How does an antibody grip a surface crowded with negative charge? This site on the DUF7344 domain-containing protein from Natrialbaceae is rich in aspartate and glutamate, spread over helices and strands. Those side chains are comfortable in water, so a binder that covers them has to offer something in return.

The target sequence: MVSLNTVFELLSDERRRHVLYYLRDHGGEVSVEELIDTVAEWETNTPPPAIPDEFLAELELELQHVHLPKASTVEFIEYVPEDGVVRIRGAPSEFTTVVTVARLIERPTEE

The starting antibody Fv: VH: QVQLVQSGAEVKKPGASVKVSCKASGYTFTAYPIHWVRQAPGQGLEWMGRILPNSGRTKYAPRLQDRVTMTRDTSTSTVYMELSSLRSEDTAVYYCARSQVYSALGYWGQGTTVTVSS VL: DVVMTQSPLSLPVTLGQPASISCKSSQSLVHVDEPSYLHWFQQRPGQSPRRLIYKVSDRSSGVPDRFSGSGSGTDFTLKISRVEAEDVGVYYCMQTMQRTNTFGQGTRLEIK

Predicted complex (target, then binder):
Amino acid sequence: MVSLNTVFELLSDERRRHVLYYLRDHGGEVSVEELIDTVAEWETNTPPPAIPDEFLAELELELQHVHLPKASTVEFIEYVPEDGVVRIRGAPSEFTTVVTVARLIERPTEE
Amino acid sequence: QVQLVQSGAEVKKPGASVKVSCKASGYTFTAYPIHWVRQAPGQGLEWMGRILPNSGRTKYAPRLQDRVTMTRDTSTSTVYMELSSLRSEDTAVYYCARSQVYSALGYWGQGTTVTVSS
Amino acid sequence: DVVMTQSPLSLPVTLGQPASISCKSSQSLVHVDEPSYLHWFQQRPGQSPRRLIYKVSDRSSGVPDRFSGSGSGTDFTLKISRVEAEDVGVYYCMQTMQRTNTFGQGTRLEIK
């Protein structure tokens, strides 16, 4: 189980929310490079080839040093820096429910 | 154990296209980027681009971006590299390689020889 | 584009002696408080490249401890403390900082 305080803390940052949405939608295991592109595209509303390299580098540092470590404070999210991979496994229903509602509010028309 | 097994050698004429496959096994295919690197005879290594297998998103070397296309099939754990408008200078061994920490290429395929001749 | 320049391009070495290969980048590979994105590869005659060292100094699994990497910023070095016959081949550095990766031109190590 996970506390609501913990769930809301994970959801308190806009970039971290989009990491969590992507992990939920694509299940299991994803690369950090996949997360960088996804968050950058969402944040800039621009396809990754057109995003400046400096923006992507800054985002990469923030994900690696802030958001992914913080997301991995819960037992069902694992960040493996050595492999550049994030895993989500066995997320409790209270986390999944709150993330689903947050995504619907933030991106109501996304397919 | 991680394996990347590539398709066989190709002989092509100038102006044609080539499509090389790379079948991955021994790991979660969608979790790691796959890169393509080529080596012309007697020359060094040239990075061509990479594909993110989960989304299908690509990044190509600027020199090649208007001729190279990378795709994947997640049901067969296979990535493809297609190079169009072939020239004699495209004669090379083409390698797929799996990314690891900081995009370091930790696992390499056996290579595919592509020969472009009239 | 980050240009990677290796020296020497040809390195004849006596068996059992040390060898040193330099790799210089046209731009710093250090981004504030981040490990350098510099890696080393070995290609033996007739084989695919294999990664020797990643992140400047971290040895890949199965690589003998006679191989070591060092450096920072723009200047990097691969060292072999005692060259063995199996070390013959071409050595490449590669940067991955700019997401459009680039290799050095290679250093051919030969036994004299």

The structures and outcomes here were computed rather than measured, so read every effect on binding as a prediction. Each candidate was made from the current lead and compared with it. Numbering runs sequentially along each chain, without an antibody numbering scheme.

## Candidate 1: three loops

Heavy-chain Y32F altered a ring lying against target D83 and V85. Light-chain H31Q replaced a histidine resting on target L61, and light-chain Q98N shortened a glutamine that grazed target D53. So here was the deal with this variant: it was predicted to bind better, and it became the current lead.

The phenylalanine kept the same packing, the new glutamine only brushed L61, and the asparagine made no lasting contact. Nothing there explained the gain, but all three mutations were carried forward.

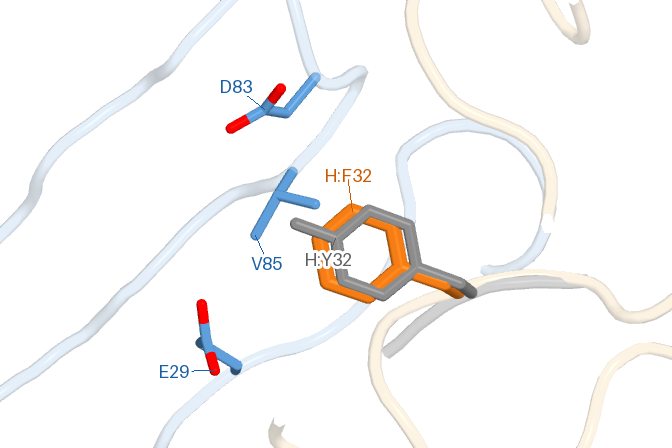
Heavy-chain Y32F beside target E29, D83 and V85, with the old side chain in gray, the new one in orange and target residues in blue. Each close-up shows one of several predicted models, with close polar atoms joined by dashes; the description keeps to bonds found in a majority of the models.

## Candidate 2: an amide and a hydroxyl

Heavy-chain N54G removed an amide that hydrogen-bonded to target Y22 and sat against H26 and E34. Heavy-chain Y102F changed a ring that skimmed target Q64. The outcome was a complex predicted to be less stable.

The glycine backbone hydrogen-bonded to E34, while the phenylalanine lightly touched target E60 and Q64. Losing the Y22 bond was a plausible cost, though neither mutation was tested alone.

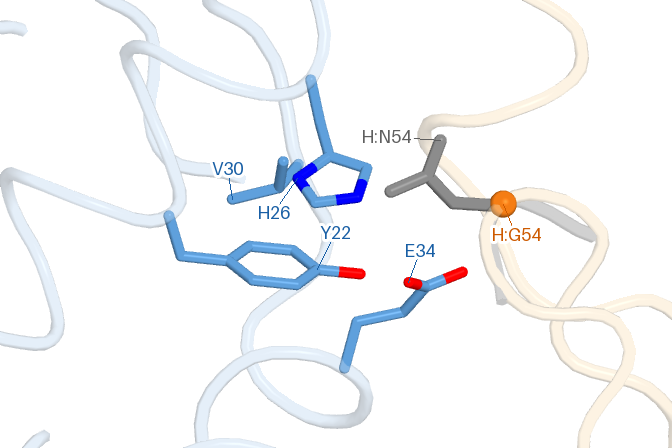
Heavy-chain N54G with target Y22, H26, V30 and E34.

## Candidate 3: two hydroxyls

Heavy-chain S55V replaced a serine that hydrogen-bonded to target E34 through both backbone and side chain. It came with heavy-chain Y102F, again at the edge of target Q64. With these swapped in, the antibody ended up a weaker predicted binder.

The valine only grazed target Y22 and E34, and heavy-chain R57 lost its hydrogen bond to target T38. The phenylalanine settled against Q64 and heavy-chain N54 gained a bond to E34, but these apparently could not make up for the lost polar contacts.

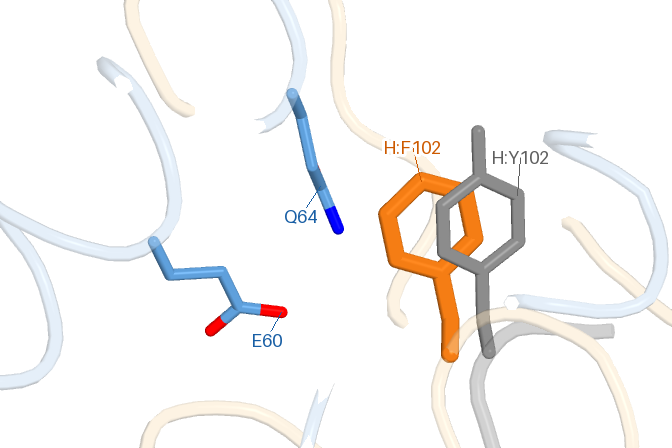
Heavy-chain Y102F with target E60 and Q64.

## Candidate 4: an amide and two charges

Heavy-chain R57I replaced an arginine that lay along target D37, hydrogen-bonded to T38 and formed a salt bridge with E41. Heavy-chain N54G removed the partner of target Y22, and light-chain D33N changed a residue with no regular contact. Here the mutations sharply lowered predicted binding.

No reliable bound arrangement emerged. Isoleucine offers neither the charge nor the hydrogen bonds of arginine, which probably compounded any cost of the glycine.

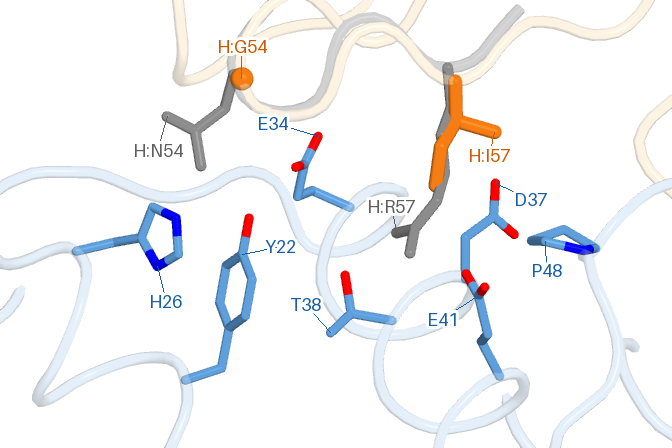
Heavy-chain R57I and N54G with target Y22, E34, D37, T38 and E41.

## Candidate 5: serine to tyrosine

Heavy-chain S55Y, on its own, replaced the serine bonded to target E34. The story with this variant was much worse predicted binding.

The antibody could not be placed with confidence. Tyrosine keeps a hydroxyl but carries it at the far end of a bulky ring. Together with the valine result, this suggested a need for a small polar side chain.

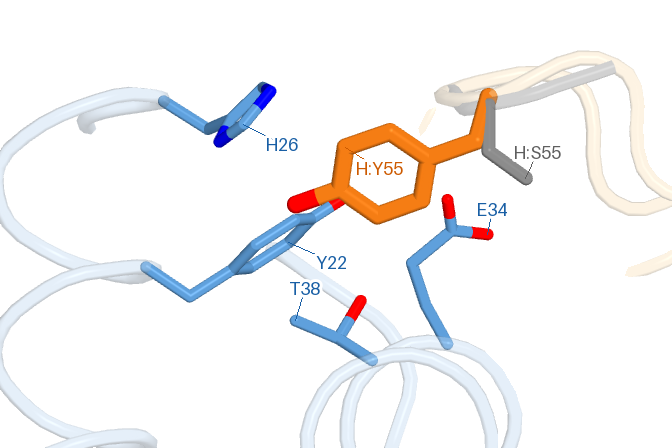
Heavy-chain S55Y, overlaid on the earlier design's pose, with target Y22, H26, E34 and T38.

## Candidate 6: the first loop of each chain

Heavy-chain P33A replaced a proline nestled against target E33. Light-chain Q31H restored histidine where glutamine brushed target L61, and light-chain V32G removed a valine packed against that same leucine. The outcome was a strongly destabilized complex in the prediction.

The pose was too uncertain to read. The starting design had accommodated the histidine, so suspicion fell on the other two mutations, which both remove packing surface and can loosen a loop.

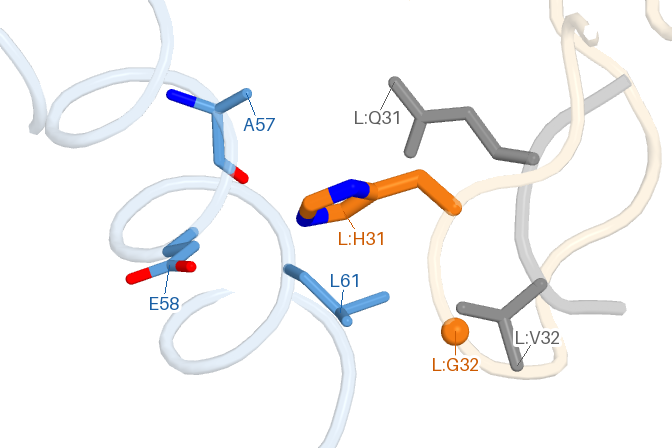
Light-chain Q31H and V32G with target A57, E58 and L61.

## Candidate 7: three aliphatic residues

Heavy-chain A31R, L52H and V101W came together. The alanine had touched target E29, the leucine had covered E33 and E34, and the valine had leaned on E82 while sharing a backbone hydrogen bond with it. Swapping them in left a far weaker predicted binder.

There was no dependable model of the complex. Arginine might seem a natural partner for E29, but added bulk or altered shape at any of these positions could have spoiled the fit.

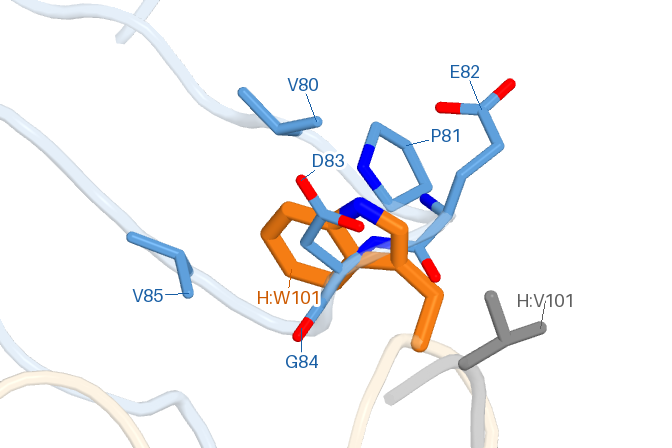
Heavy-chain V101W, overlaid on the earlier design's pose, with target V80 through V85.

## Candidate 8: arginine to tyrosine

Heavy-chain R50Y replaced an arginine that formed a salt bridge with target E33. Here the mutation kept predicted binding about steady, and the current lead stayed.

The tyrosine made no consistent target contact. The bridge apparently added little, perhaps because light-chain R99 could also pair with E33.

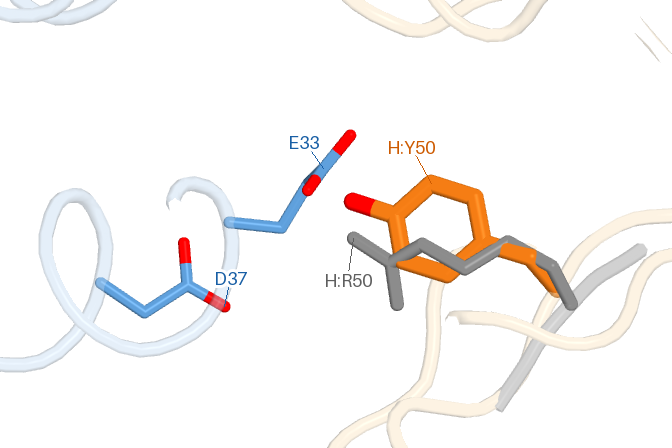
Heavy-chain R50Y with target E33 and D37.

## Candidate 9: redistributing bulk

Heavy-chain F32L removed the ring on target D83 and V85, heavy-chain R50G removed the bridge to target E33, and heavy-chain L52F enlarged the residue over target E33 and E34. The verdict on this variant: it was predicted to bind far worse.

Its placement was unresolved. Since the bridge had seemed dispensable, likelier causes were the reshaped packing or a cavity left by glycine.

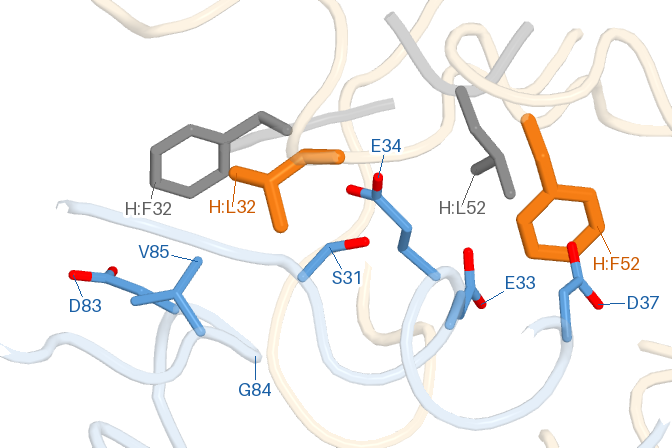
Heavy-chain F32L and L52F with target E33, E34, D37, D83 and V85.

## Candidate 10: a hydroxyl and a leucine

Heavy-chain F32Y returned the hydroxyl to the ring on target D83 and V85. Light-chain N101L changed an asparagine with no sustained target contact. The outcome was a more stable predicted complex, and both mutations entered the current lead.

The tyrosine packed as the phenylalanine had, and the leucine made no steady contact either. An effect within the antibody was possible, but the contacts left the gain unexplained.

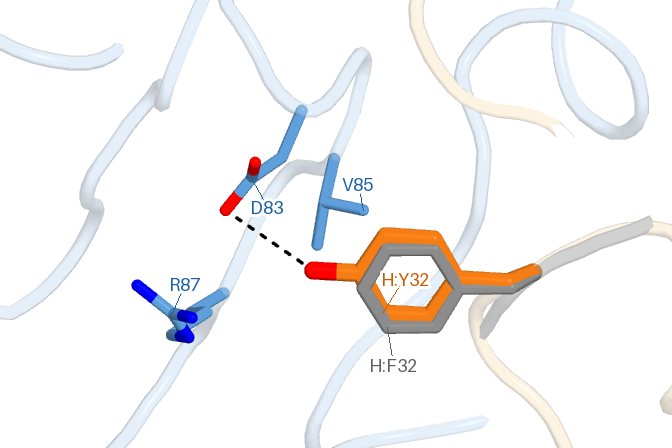
Heavy-chain F32Y with target D83, V85 and R87.

## Candidate 11: two rings

Heavy-chain A31Y enlarged the alanine against target E29, while heavy-chain N54H replaced the asparagine that bonded to target Y22 and touched E34. With both swapped in, the antibody ended up a much weaker binder in the model.

No trustworthy pose was found. As in candidate 7, a large residue at heavy-chain position 31 may have crowded the target's strand, though the histidine could have contributed.

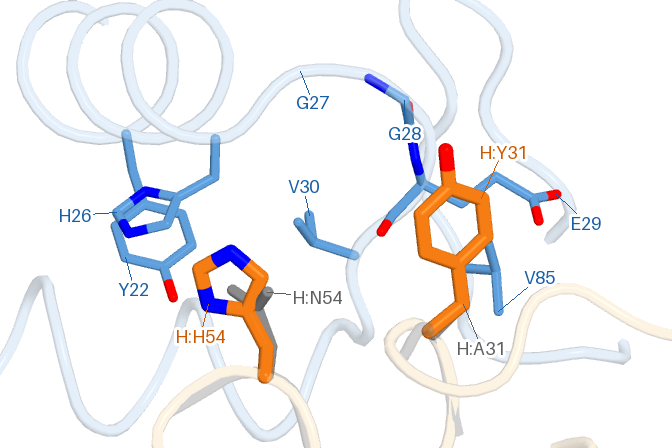
Heavy-chain A31Y and N54H, overlaid on the earlier design's pose, with target Y22, H26, E29 and V30.

## Candidate 12: the third loop of each chain

Heavy-chain Y102R replaced a tyrosine that now hydrogen-bonded to target Q64. Light-chain N98Q lengthened an asparagine that now rested on target D53. Here the pair lowered predicted binding.

The arginine formed a salt bridge with target E60, and heavy-chain R57 gained contact with target P48, but the Q64 and D53 contacts disappeared. The new charge pair seemingly did not repay what was displaced, even on so acidic a surface.

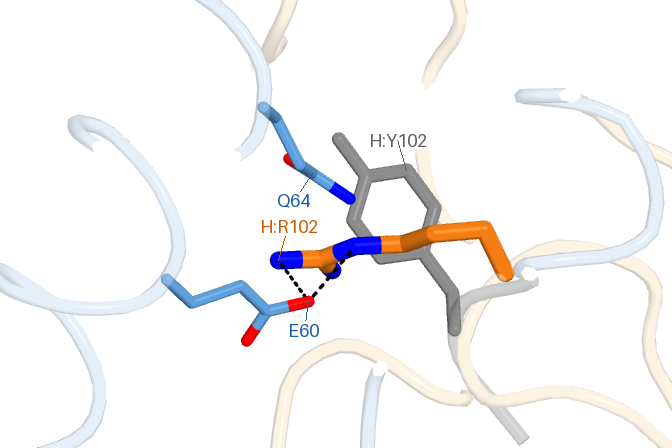
Heavy-chain Y102R with target E60 and Q64.

## Candidate 13: valine to proline

Heavy-chain V101P changed the valine lying against target E82. The deal with this variant was that it was expected to bind worse.

Proline still touched E82, but hydrogen bonds were lost between heavy-chain Q100 and target D83, and between light-chain E34 and target H65. Proline restricts the backbone and lacks an amide hydrogen, so it may have held the loop in a less suitable shape.

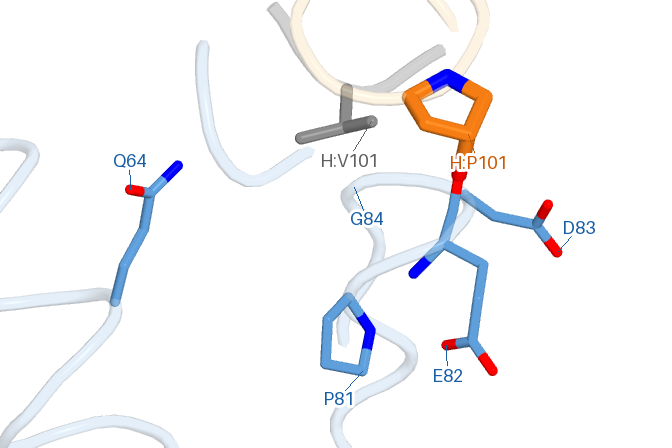
Heavy-chain V101P with target Q64 and P81 through G84.

## Candidate 14: arginine to phenylalanine

Light-chain R99F replaced an arginine that lay against target E33 and formed salt bridges with E33 and D37. The computed outcome was a severely destabilized complex.

The model gave no convincing pose. A neutral ring cannot compensate those neighboring carboxylates, which probably explains why this arginine was so hard to replace.

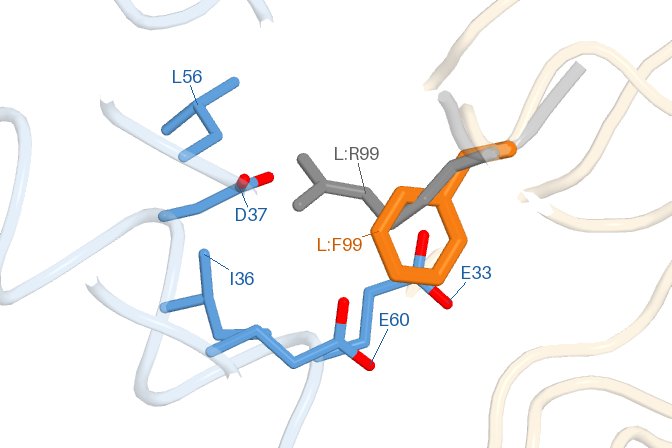
Light-chain R99F, overlaid on the earlier design's pose, with target E33, I36, D37, L56 and E60.

## Candidate 15: serine, histidine and leucine

Heavy-chain A31S added a hydroxyl beside target E29, and heavy-chain N54H again changed the partner of target Y22. Light-chain Q31L replaced a glutamine that skimmed target A57 and L61. Swapping in all three gave a weaker predicted binder.

The serine hydrogen-bonded to E29, the histidine kept the Y22 bond while touching target H26 and E34, and the leucine packed against A57 and L61. However, heavy-chain T28 lost its bond to E29. The serine may have competed for that partner, but the contacts did not fully explain the decline.

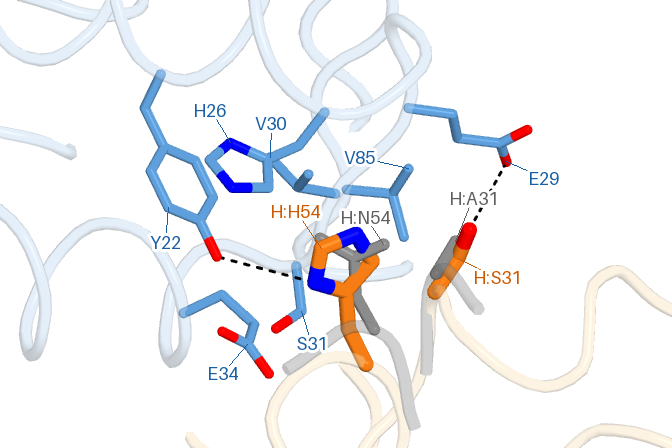
Heavy-chain N54H and A31S with target Y22, H26, E29 and E34.

## Candidate 16: valine to glycine

Heavy-chain V101G removed the side chain resting on target E82. Here the mutation greatly raised predicted binding, and the variant became the current lead.

The glycine formed backbone-to-backbone hydrogen bonds with target E82 and D83, and heavy-chain Y32 gained a bond to target E29. Glycine's small size and flexibility probably let the two backbones meet closely. That reading also fit the poorer results with rigid proline and with the candidate carrying bulky tryptophan.

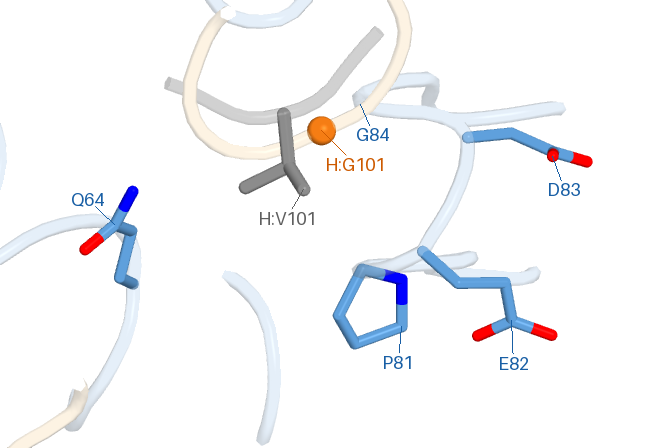
Heavy-chain V101G with target Q64 and P81 through G84.

## Candidate 17: a valine and two rings

Heavy-chain L52V shortened the leucine over target E33 and E34. Heavy-chain Y102H changed a ring glancing off target Q64 and P81, and light-chain Q31Y enlarged a glutamine now seated on target L61. As for this variant, it was predicted to bind far worse.

No pose was firm enough to inspect. Lost reach at the leucine or crowding near L61 could have been responsible, but the mutations could not be separated.

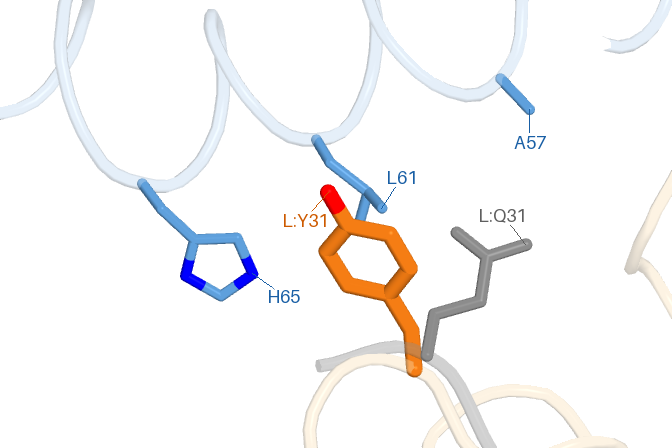
Light-chain Q31Y, overlaid on the earlier design's pose, with target A57, L61 and H65.

## What this target wants

Candidate 16 was the best design overall, with far better predicted binding than the start. It differed from the start by heavy-chain V101G and light-chain H31Q, Q98N and N101L.

Its sequence: VH: QVQLVQSGAEVKKPGASVKVSCKASGYTFTAYPIHWVRQAPGQGLEWMGRILPNSGRTKYAPRLQDRVTMTRDTSTSTVYMELSSLRSEDTAVYYCARSQGYSALGYWGQGTTVTVSS VL: DVVMTQSPLSLPVTLGQPASISCKSSQSLVQVDEPSYLHWFQQRPGQSPRRLIYKVSDRSSGVPDRFSGSGSGTDFTLKISRVEAEDVGVYYCMQTMNRTLTFGQGTRLEIK

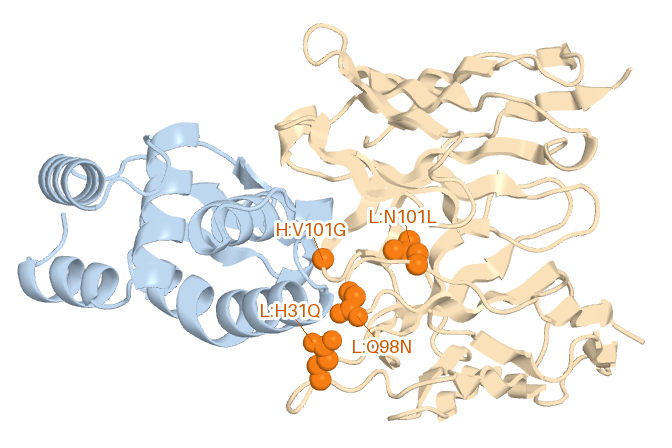
The final complex, with the target in pale blue, the binder in pale orange and side chains that differ from the start as orange spheres.

The predictions favor positive charge at particular points along the acidic helix: light-chain R99 against target E33 and D37, and probably heavy-chain R57 against target E34 and E41. Not every salt bridge earned its place. Heavy-chain R50 could give way to tyrosine, and the candidate with arginine at heavy-chain position 102 fell behind.

They also favor small residues where the chains come close. The clearest cases were heavy-chain G101, bonding to the backbone of target E82 and D83, and heavy-chain S55, bonding to target E34.

Combined mutations gave softer support for keeping heavy-chain N54 as an amide beside target Y22, heavy-chain A31 small beside target E29, and heavy-chain Y32 aromatic over target D83 and V85. The same held for the nonpolar packing of heavy-chain P33 and L52 around target E33.

The predictions argue against bulk at heavy-chain positions 31 and 55, proline or a large side chain at heavy-chain position 101, and a neutral ring in place of light-chain R99.